The target is an archaeal CRM domain-containing protein, possibly just one domain of it.

Target sequence: MLQQKEIQLGKKGITPEFIKDIENRLEKHRNITLKVGVLKSIRPEGKADVKKYADELVEKLGEKYTVKTLGFSIFLRKWRKARVPKE

Starting nanobody, numbered sequentially along the chain: QVQLVESGGGVVQPGRSLRLSCAASGFTGKIPEMGWYRQAPGKQRELVASIRTFTGETNYADSVKGRFTISRDNSKNTMYLQMNSLKPEDTAVYYCARLVYLSASRNRFETYWGQGTQVTVSS

Structure prediction before any mutation:
């Protein structure tokens, strides 16, 4: 198991640099789940705000990523093409 | 109605250049990715070049790296493919495409295609 990684989403929001950092981390580490903690200051509506951030991450990362919320965190994983299972 | 219209294709000699354009209209949703694909007779459609719109990151097929450049002009809602040092192997119908994000849809992403423009590279 690779060490889990955690990053924080704060007042600067989802920037191009934030997305590039996510993409780089998940590209280099094939089998990790990246945890994104949503700082309390940017979620005054609680889990509703977390859901909005998760939806934005889905849009900006694209169809090859899975995005799940749990509590006030968002969990990201990059989908990979399946290998040819057998012949 | 959404529309993608390619232009700039033609017949050219090896070593020459062409510039393809893709004018888009009618899109109201978010467009996380756009690009160029090509299909030669008897072959599967393949990615040539793409742009991730939020980050600006570009990707190229190995066969065109260093020869082709994708770009866009947001003020004209137009995407371009500059094709330099053309080879006979580049002969294909070239399609522009947009990946649309549909936040409320059962399928969250859909790809829209243009009608294609023929590029023929022959000696």
């Amino acid at each position: 198991m690779l060490q889990q990684k955690e990053i924080q989403l704060g007042k600067k929001g989802i920037t191009p640099e934030f997305i590039k950092d996510i993409e780089n981390r998940l590209e280099k580490h094939r089998n990790i789940t990246l945890k994104v903690g949503v700082l309390k200051s940017i979620r005054p509506e609680g889990k509703a705000d977390v859901k909005k951030y998760a939806d934005e991450l889905v849009e900006k990362l694209g169809e090859k990523y899975t995005v799940k919320t749990l509590g006030f965190s968002i969990f990201l994983r990059k989908w990979r093409k399946a290998r040819v299972p057998k012949e | 109605q959404v529309q993608l219209v390619e232009s700039g294709g033609g017949v050219v000699q090896p070593g020459r250049s062409l510039r393809l354009s893709c004018a888009a209209s009618g899109f109201t949703g978010k467009i996380p990715e756009m690009g160029w694909y090509r299909q030669a007779p008897g072959k599967q459609r393949e990615l040539v070049a793409s742009i991730r719109t939020f980050t600006g990151e570009t990707n190229y097929a190995d066969s065109v790296k260093g020869r082709f450049t994708i770009s866009r002009d947001n003020s004209k809602n137009t995407m371009y493919l500059q094709m330099n040092s053309l080879k006979p192997e580049d002969t294909a119908v070239y399609y522009c495409a947009r990946l649309v994000y549909l936040s409320a849809s059962r399928n969250r992403f859909e790809t829209y295609w243009g009608q294609g423009t023929q590029v023929t590279v022959s000696s």

All structures and effects on binding here are computed, not measured, and reflect how a structure prediction model judged each interface.

## Design 1: Arg52Tyr

Arg52Tyr, in the binder's CDR2, is predicted to bind far worse than the starting design, which stays as the template, the best design so far. Arg52 forms a salt bridge with target Glu23 and hydrogen-bonds to the target backbone at Lys60 and Leu61. Neutral tyrosine cannot supply that charge pair, a plausible cause, although the mutant is placed too uncertainly to read its contacts.

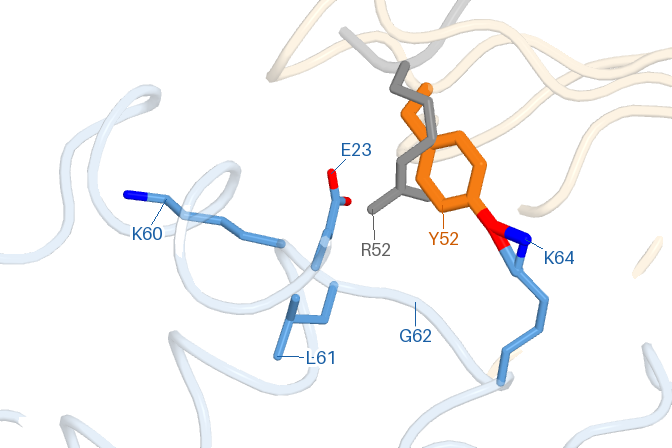
Arg52Tyr, with the old side chain in gray, the new one in orange and target residues, including Glu23, Lys60 and Leu61, in blue. Each close-up shows one of several predicted models, with close polar atoms joined by dashes; some don't hold up in repeat predictions, and the text doesn't count them.

## Design 2: Arg52Trp

Arg52Trp is expected to reduce affinity sharply. A bulky, rigid ring replaces the flexible cation that reaches target Glu23, and no reliable binding mode emerges. Lost charge and poor fit could both contribute.

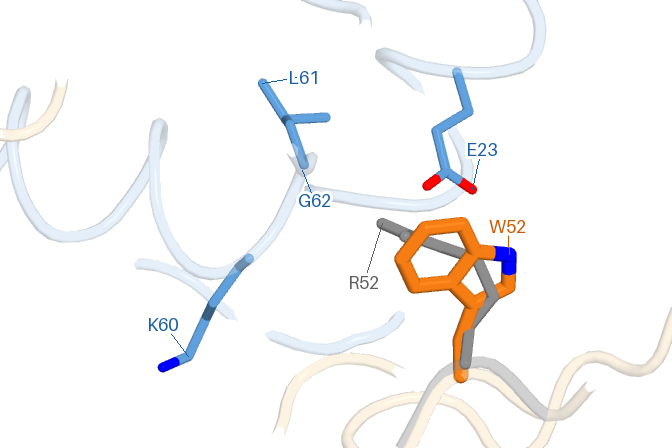
Arg52Trp laid onto the template's pose, beside target Glu23, Lys60 and Leu61.

## Design 3: Thr55Asp

Thr55Asp, also in CDR2, is computed to be unfavorable. Threonine rests against Ile19 and Lys20 on a target helix, whereas the aspartate's contacts are uncertain. A carboxylate may be costly next to that nonpolar isoleucine, and nearby target Glu23 may repel it.

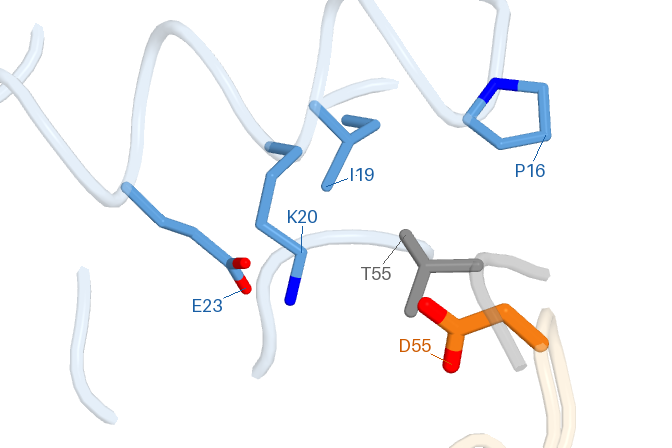
Thr55Asp with target Pro16, Ile19, Lys20 and Glu23.

## Design 4: Arg52Gln

The Arg52Gln mutation is predicted to destabilize the complex. Glutamine can donate hydrogen bonds but cannot replace the salt bridge to target Glu23, and the binder finds no convincing placement. This suggests that polarity alone is insufficient here.

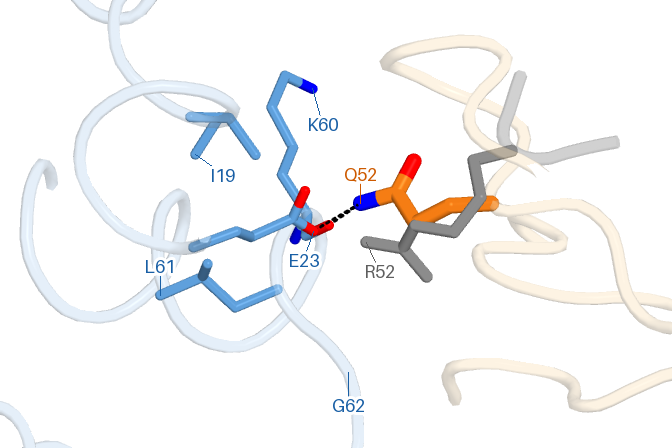
Arg52Gln near target Ile19, Glu23, Lys60 and Leu61.

## Design 5: Thr55Gln

Thr55Gln leaves predicted affinity about the same, so the template keeps threonine. Glutamine preserves the packing against target Ile19 and Lys20 and adds hydrogen bonds to target Glu23 and the Lys60 backbone. Binder Glu57 also comes to lie against target Lys20. The extra contacts may only repay the cost of ordering a longer side chain and stripping water from its amide.

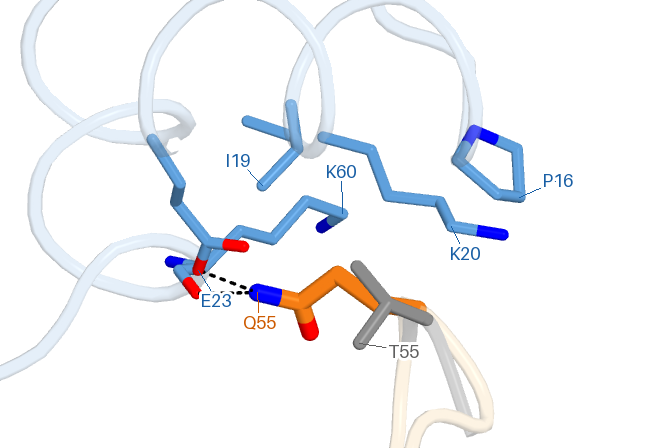
Thr55Gln among target Ile19, Lys20, Glu23 and Lys60.

## Design 6: Tyr101Leu

In CDR3, Tyr101Leu is expected to enhance affinity, and this design becomes the template. Tyrosine lies against Val58 and Glu59 on a target helix. Leucine keeps only the Glu59 contact, but the binder shifts and its Ala104 now meets target Val58. The smaller side chain may let the whole loop settle more comfortably, so the benefit could lie beyond the mutated residue.

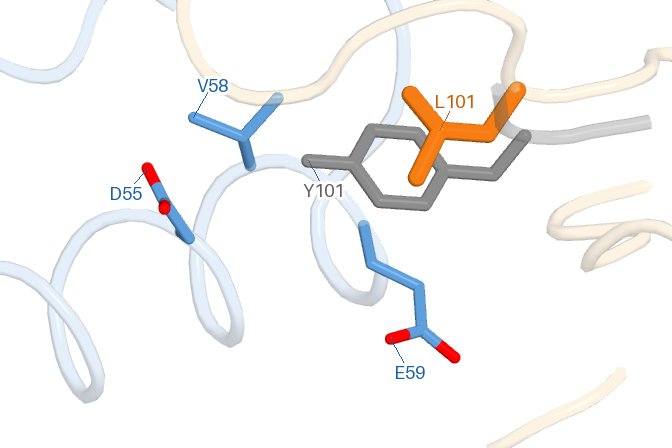
Tyr101Leu beside target Asp55, Val58 and Glu59.

## Design 7: Arg52Ile

Arg52Ile is far inferior to the new template by the score. Here arginine leans on target Leu61 as well as making its salt bridge and backbone hydrogen bonds. The mutant has no dependable pose, probably because a short, branched hydrocarbon offers nothing to those polar partners.

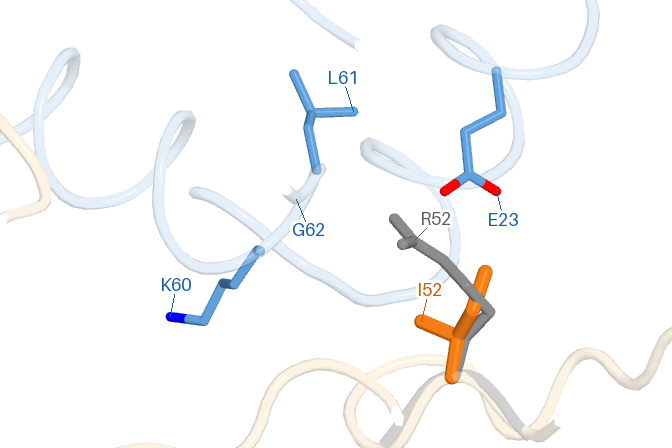
Arg52Ile superimposed on the template's pose, with target Glu23, Lys60 and Leu61.

## Design 8: Phe54Ile

Phe54Ile, in CDR2, is predicted to destabilize the complex severely. The phenyl ring nestles among target Ile14, Thr15, Pro16, Ile19 and Lys60, spanning a loop and two helices. Where isoleucine would sit is unclear. It is also hydrophobic, so the site appears to need the ring's reach or flat shape too.

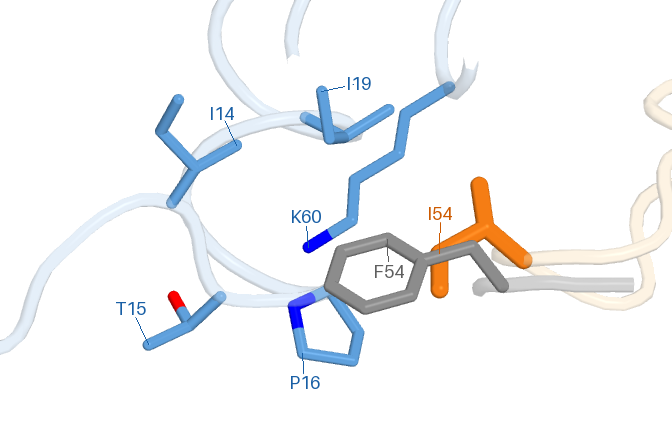
Phe54Ile amid target Ile14, Thr15, Pro16, Ile19 and Lys60.

## Design 9: Asn107Gln

Asn107Gln, in CDR3, is computed to be favorable and joins Leu101 in the template. Asparagine only grazes target Val58 and Tyr65. Glutamine packs against target Val58 and Val67 and hydrogen-bonds to the backbone of Val67, which lies in a strand. Its extra methylene seems to bring the same amide within reach of a partner while adding nonpolar contact.

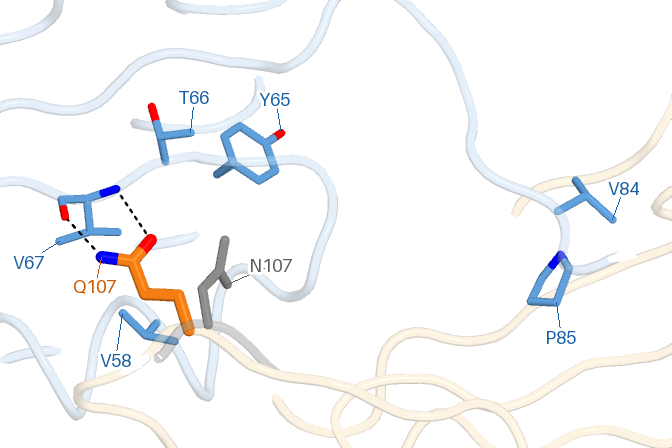
Asn107Gln with target Val58, Tyr65 and Val67.

## Design 10: Phe109Trp

With Phe109Trp in CDR3, the nanobody is predicted to bind worse. Both rings contact target Val58, Gly62 and Glu63, so the contacts do not explain the loss. The larger indole may simply fit less neatly.

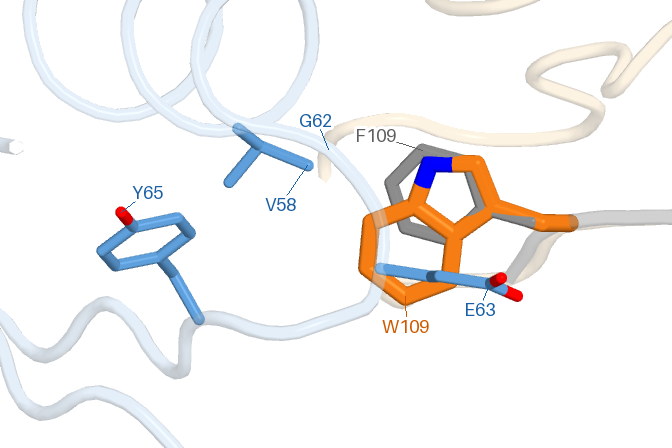
Phe109Trp against target Val58, Gly62 and Glu63.

## Design 11: Arg52Ser

Arg52Ser is expected to reduce affinity greatly. Serine is uncharged and probably too short to reach target Glu23 or the backbone at Lys60 and Leu61, though the modelled complex is too uncertain to confirm this.

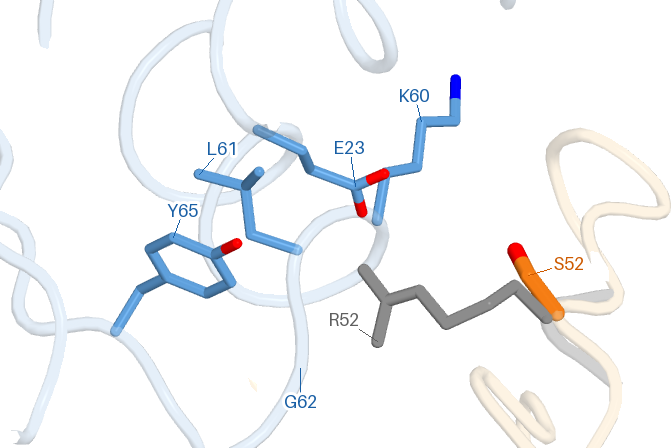
Arg52Ser overlaid on the template's pose, near target Glu23, Lys60 and Leu61.

## Design 12: Arg52Lys

Arg52Lys is superior by the score and is carried into the template. Lysine keeps the salt bridge with target Glu23, while giving up arginine's backbone hydrogen bonds and its packing against target Leu61. Since every neutral replacement tried fares worse, a positive charge on a long side chain looks like the essential feature. The contacts do not reveal why lysine surpasses arginine.

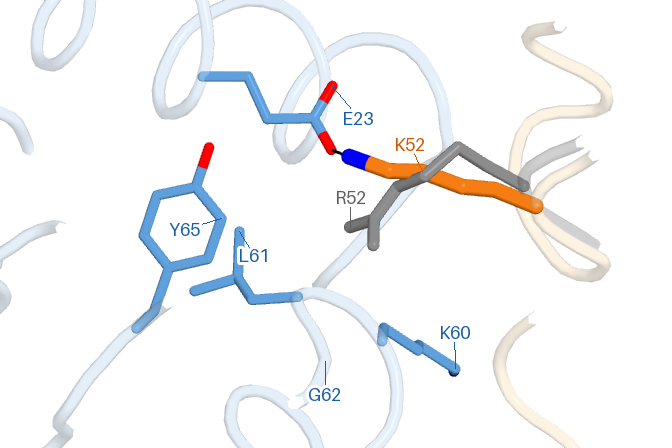
Arg52Lys with target Glu23, Lys60 and Leu61.

## Design 13: Phe109Met

Phe109Met is computed to be unfavorable. Methionine touches the same target residues as phenylalanine, Val58, Gly62 and Glu63, so no lost partner accounts for the result. A flat ring may cover the backbone exposed at a glycine better than a flexible chain does.

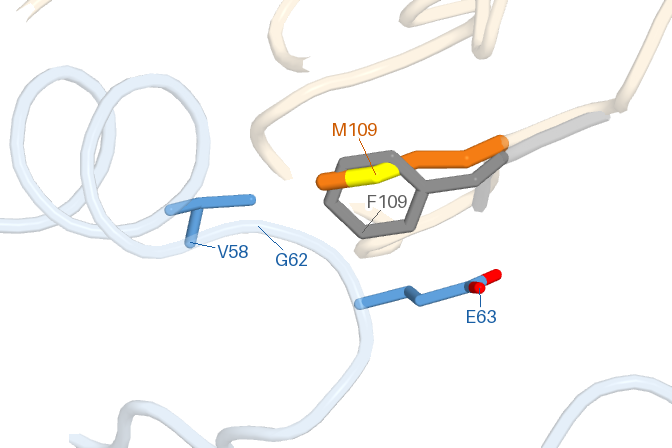
Phe109Met beside target Val58, Gly62 and Glu63.

## Design 14: Phe109Gln

Phe109Gln is predicted to destabilize the complex strongly. The ring that covers target Val58, Gly62 and Glu63 gives way to a polar amide, and the binder can no longer be placed with confidence. The drop exceeds that for tryptophan or methionine, suggesting that hydrophobicity matters here along with shape.

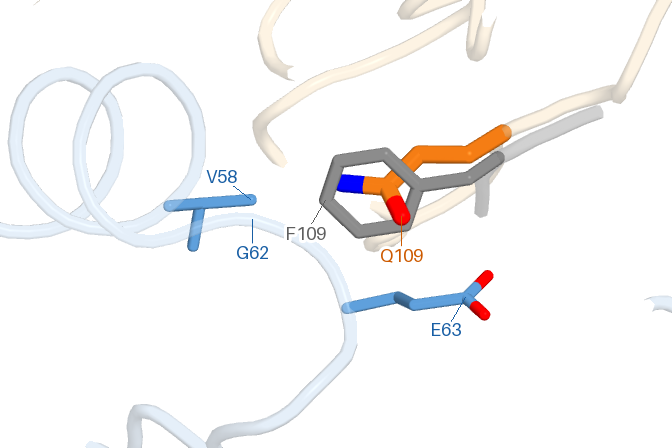
Phe109Gln near target Val58, Gly62 and Glu63.

## Design 15: Leu101Tyr

Leu101Tyr, which restores the starting residue, is predicted to bind far worse, so leucine stays. Tyrosine keeps the contact with target Glu59 and regains Val58, but binder Ala104 loses its hold on that valine and binder Gln107 no longer packs against target Val67. The ring seems to gain its own contact at its neighbors' expense. That may cost more now that the template includes Gln107.

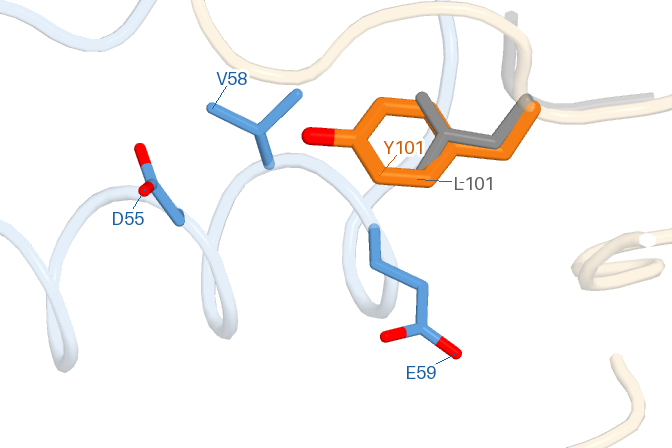
Leu101Tyr with target Asp55, Val58 and Glu59.

## Design 16: Phe54Gly

Phe54Gly is computed to be highly unfavorable. Glycine makes no stable contact where the ring met target Ile14, Thr15, Pro16, Ile19 and Lys60. Binder Thr55 also loses its packing against target Pro16, Ile19 and Lys20, and a new salt bridge from binder Glu57 to target Lys20 does not compensate. Phe54 probably both fills its site and holds the adjoining loop in place.

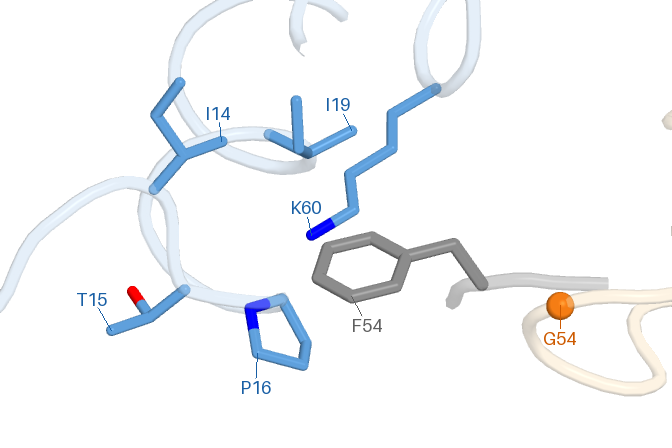
Phe54Gly among target Ile14, Thr15, Pro16, Ile19 and Lys60.

## The final template

The best design overall is design 12, carrying Arg52Lys/Tyr101Leu/Asn107Gln. It is predicted to bind far better than the start, and its interface is modelled with moderate confidence.

Final sequence: QVQLVESGGGVVQPGRSLRLSCAASGFTGKIPEMGWYRQAPGKQRELVASIKTFTGETNYADSVKGRFTISRDNSKNTMYLQMNSLKPEDTAVYYCARLVLLSASRQRFETYWGQGTQVTVSS

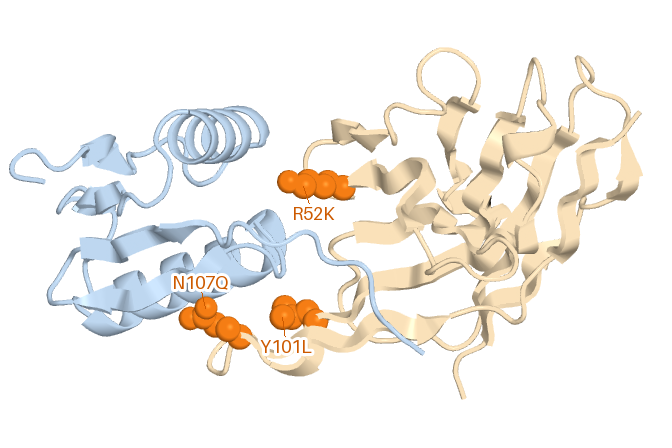
The whole final complex, with the target in pale blue, the binder in pale orange and the Arg52Lys/Tyr101Leu/Asn107Gln side chains as orange spheres.

## What this target wants from a binder

In CDR2, the predictions favor a long cation at position 52 facing target Glu23, with lysine ahead of arginine, and phenylalanine at 54 in the site around target Pro16 and Ile19. Position 55 accepts threonine or glutamine.

In CDR3, they favor residues that fit together around target Val58: leucine at 101, which appears to let Ala104 approach, glutamine at 107 to reach the target's Val67 backbone, and phenylalanine at 109 over target Gly62. Binder Lys30 also pairs with target Glu59, and binder Tyr37, Thr111 and Trp113 contact target Pro85, but no mutation tests their importance.

The predictions argue against a neutral residue at binder position 52, isoleucine or glycine at 54, aspartate at 55, tyrosine at 101, and a bulkier, more flexible or polar side chain at 109.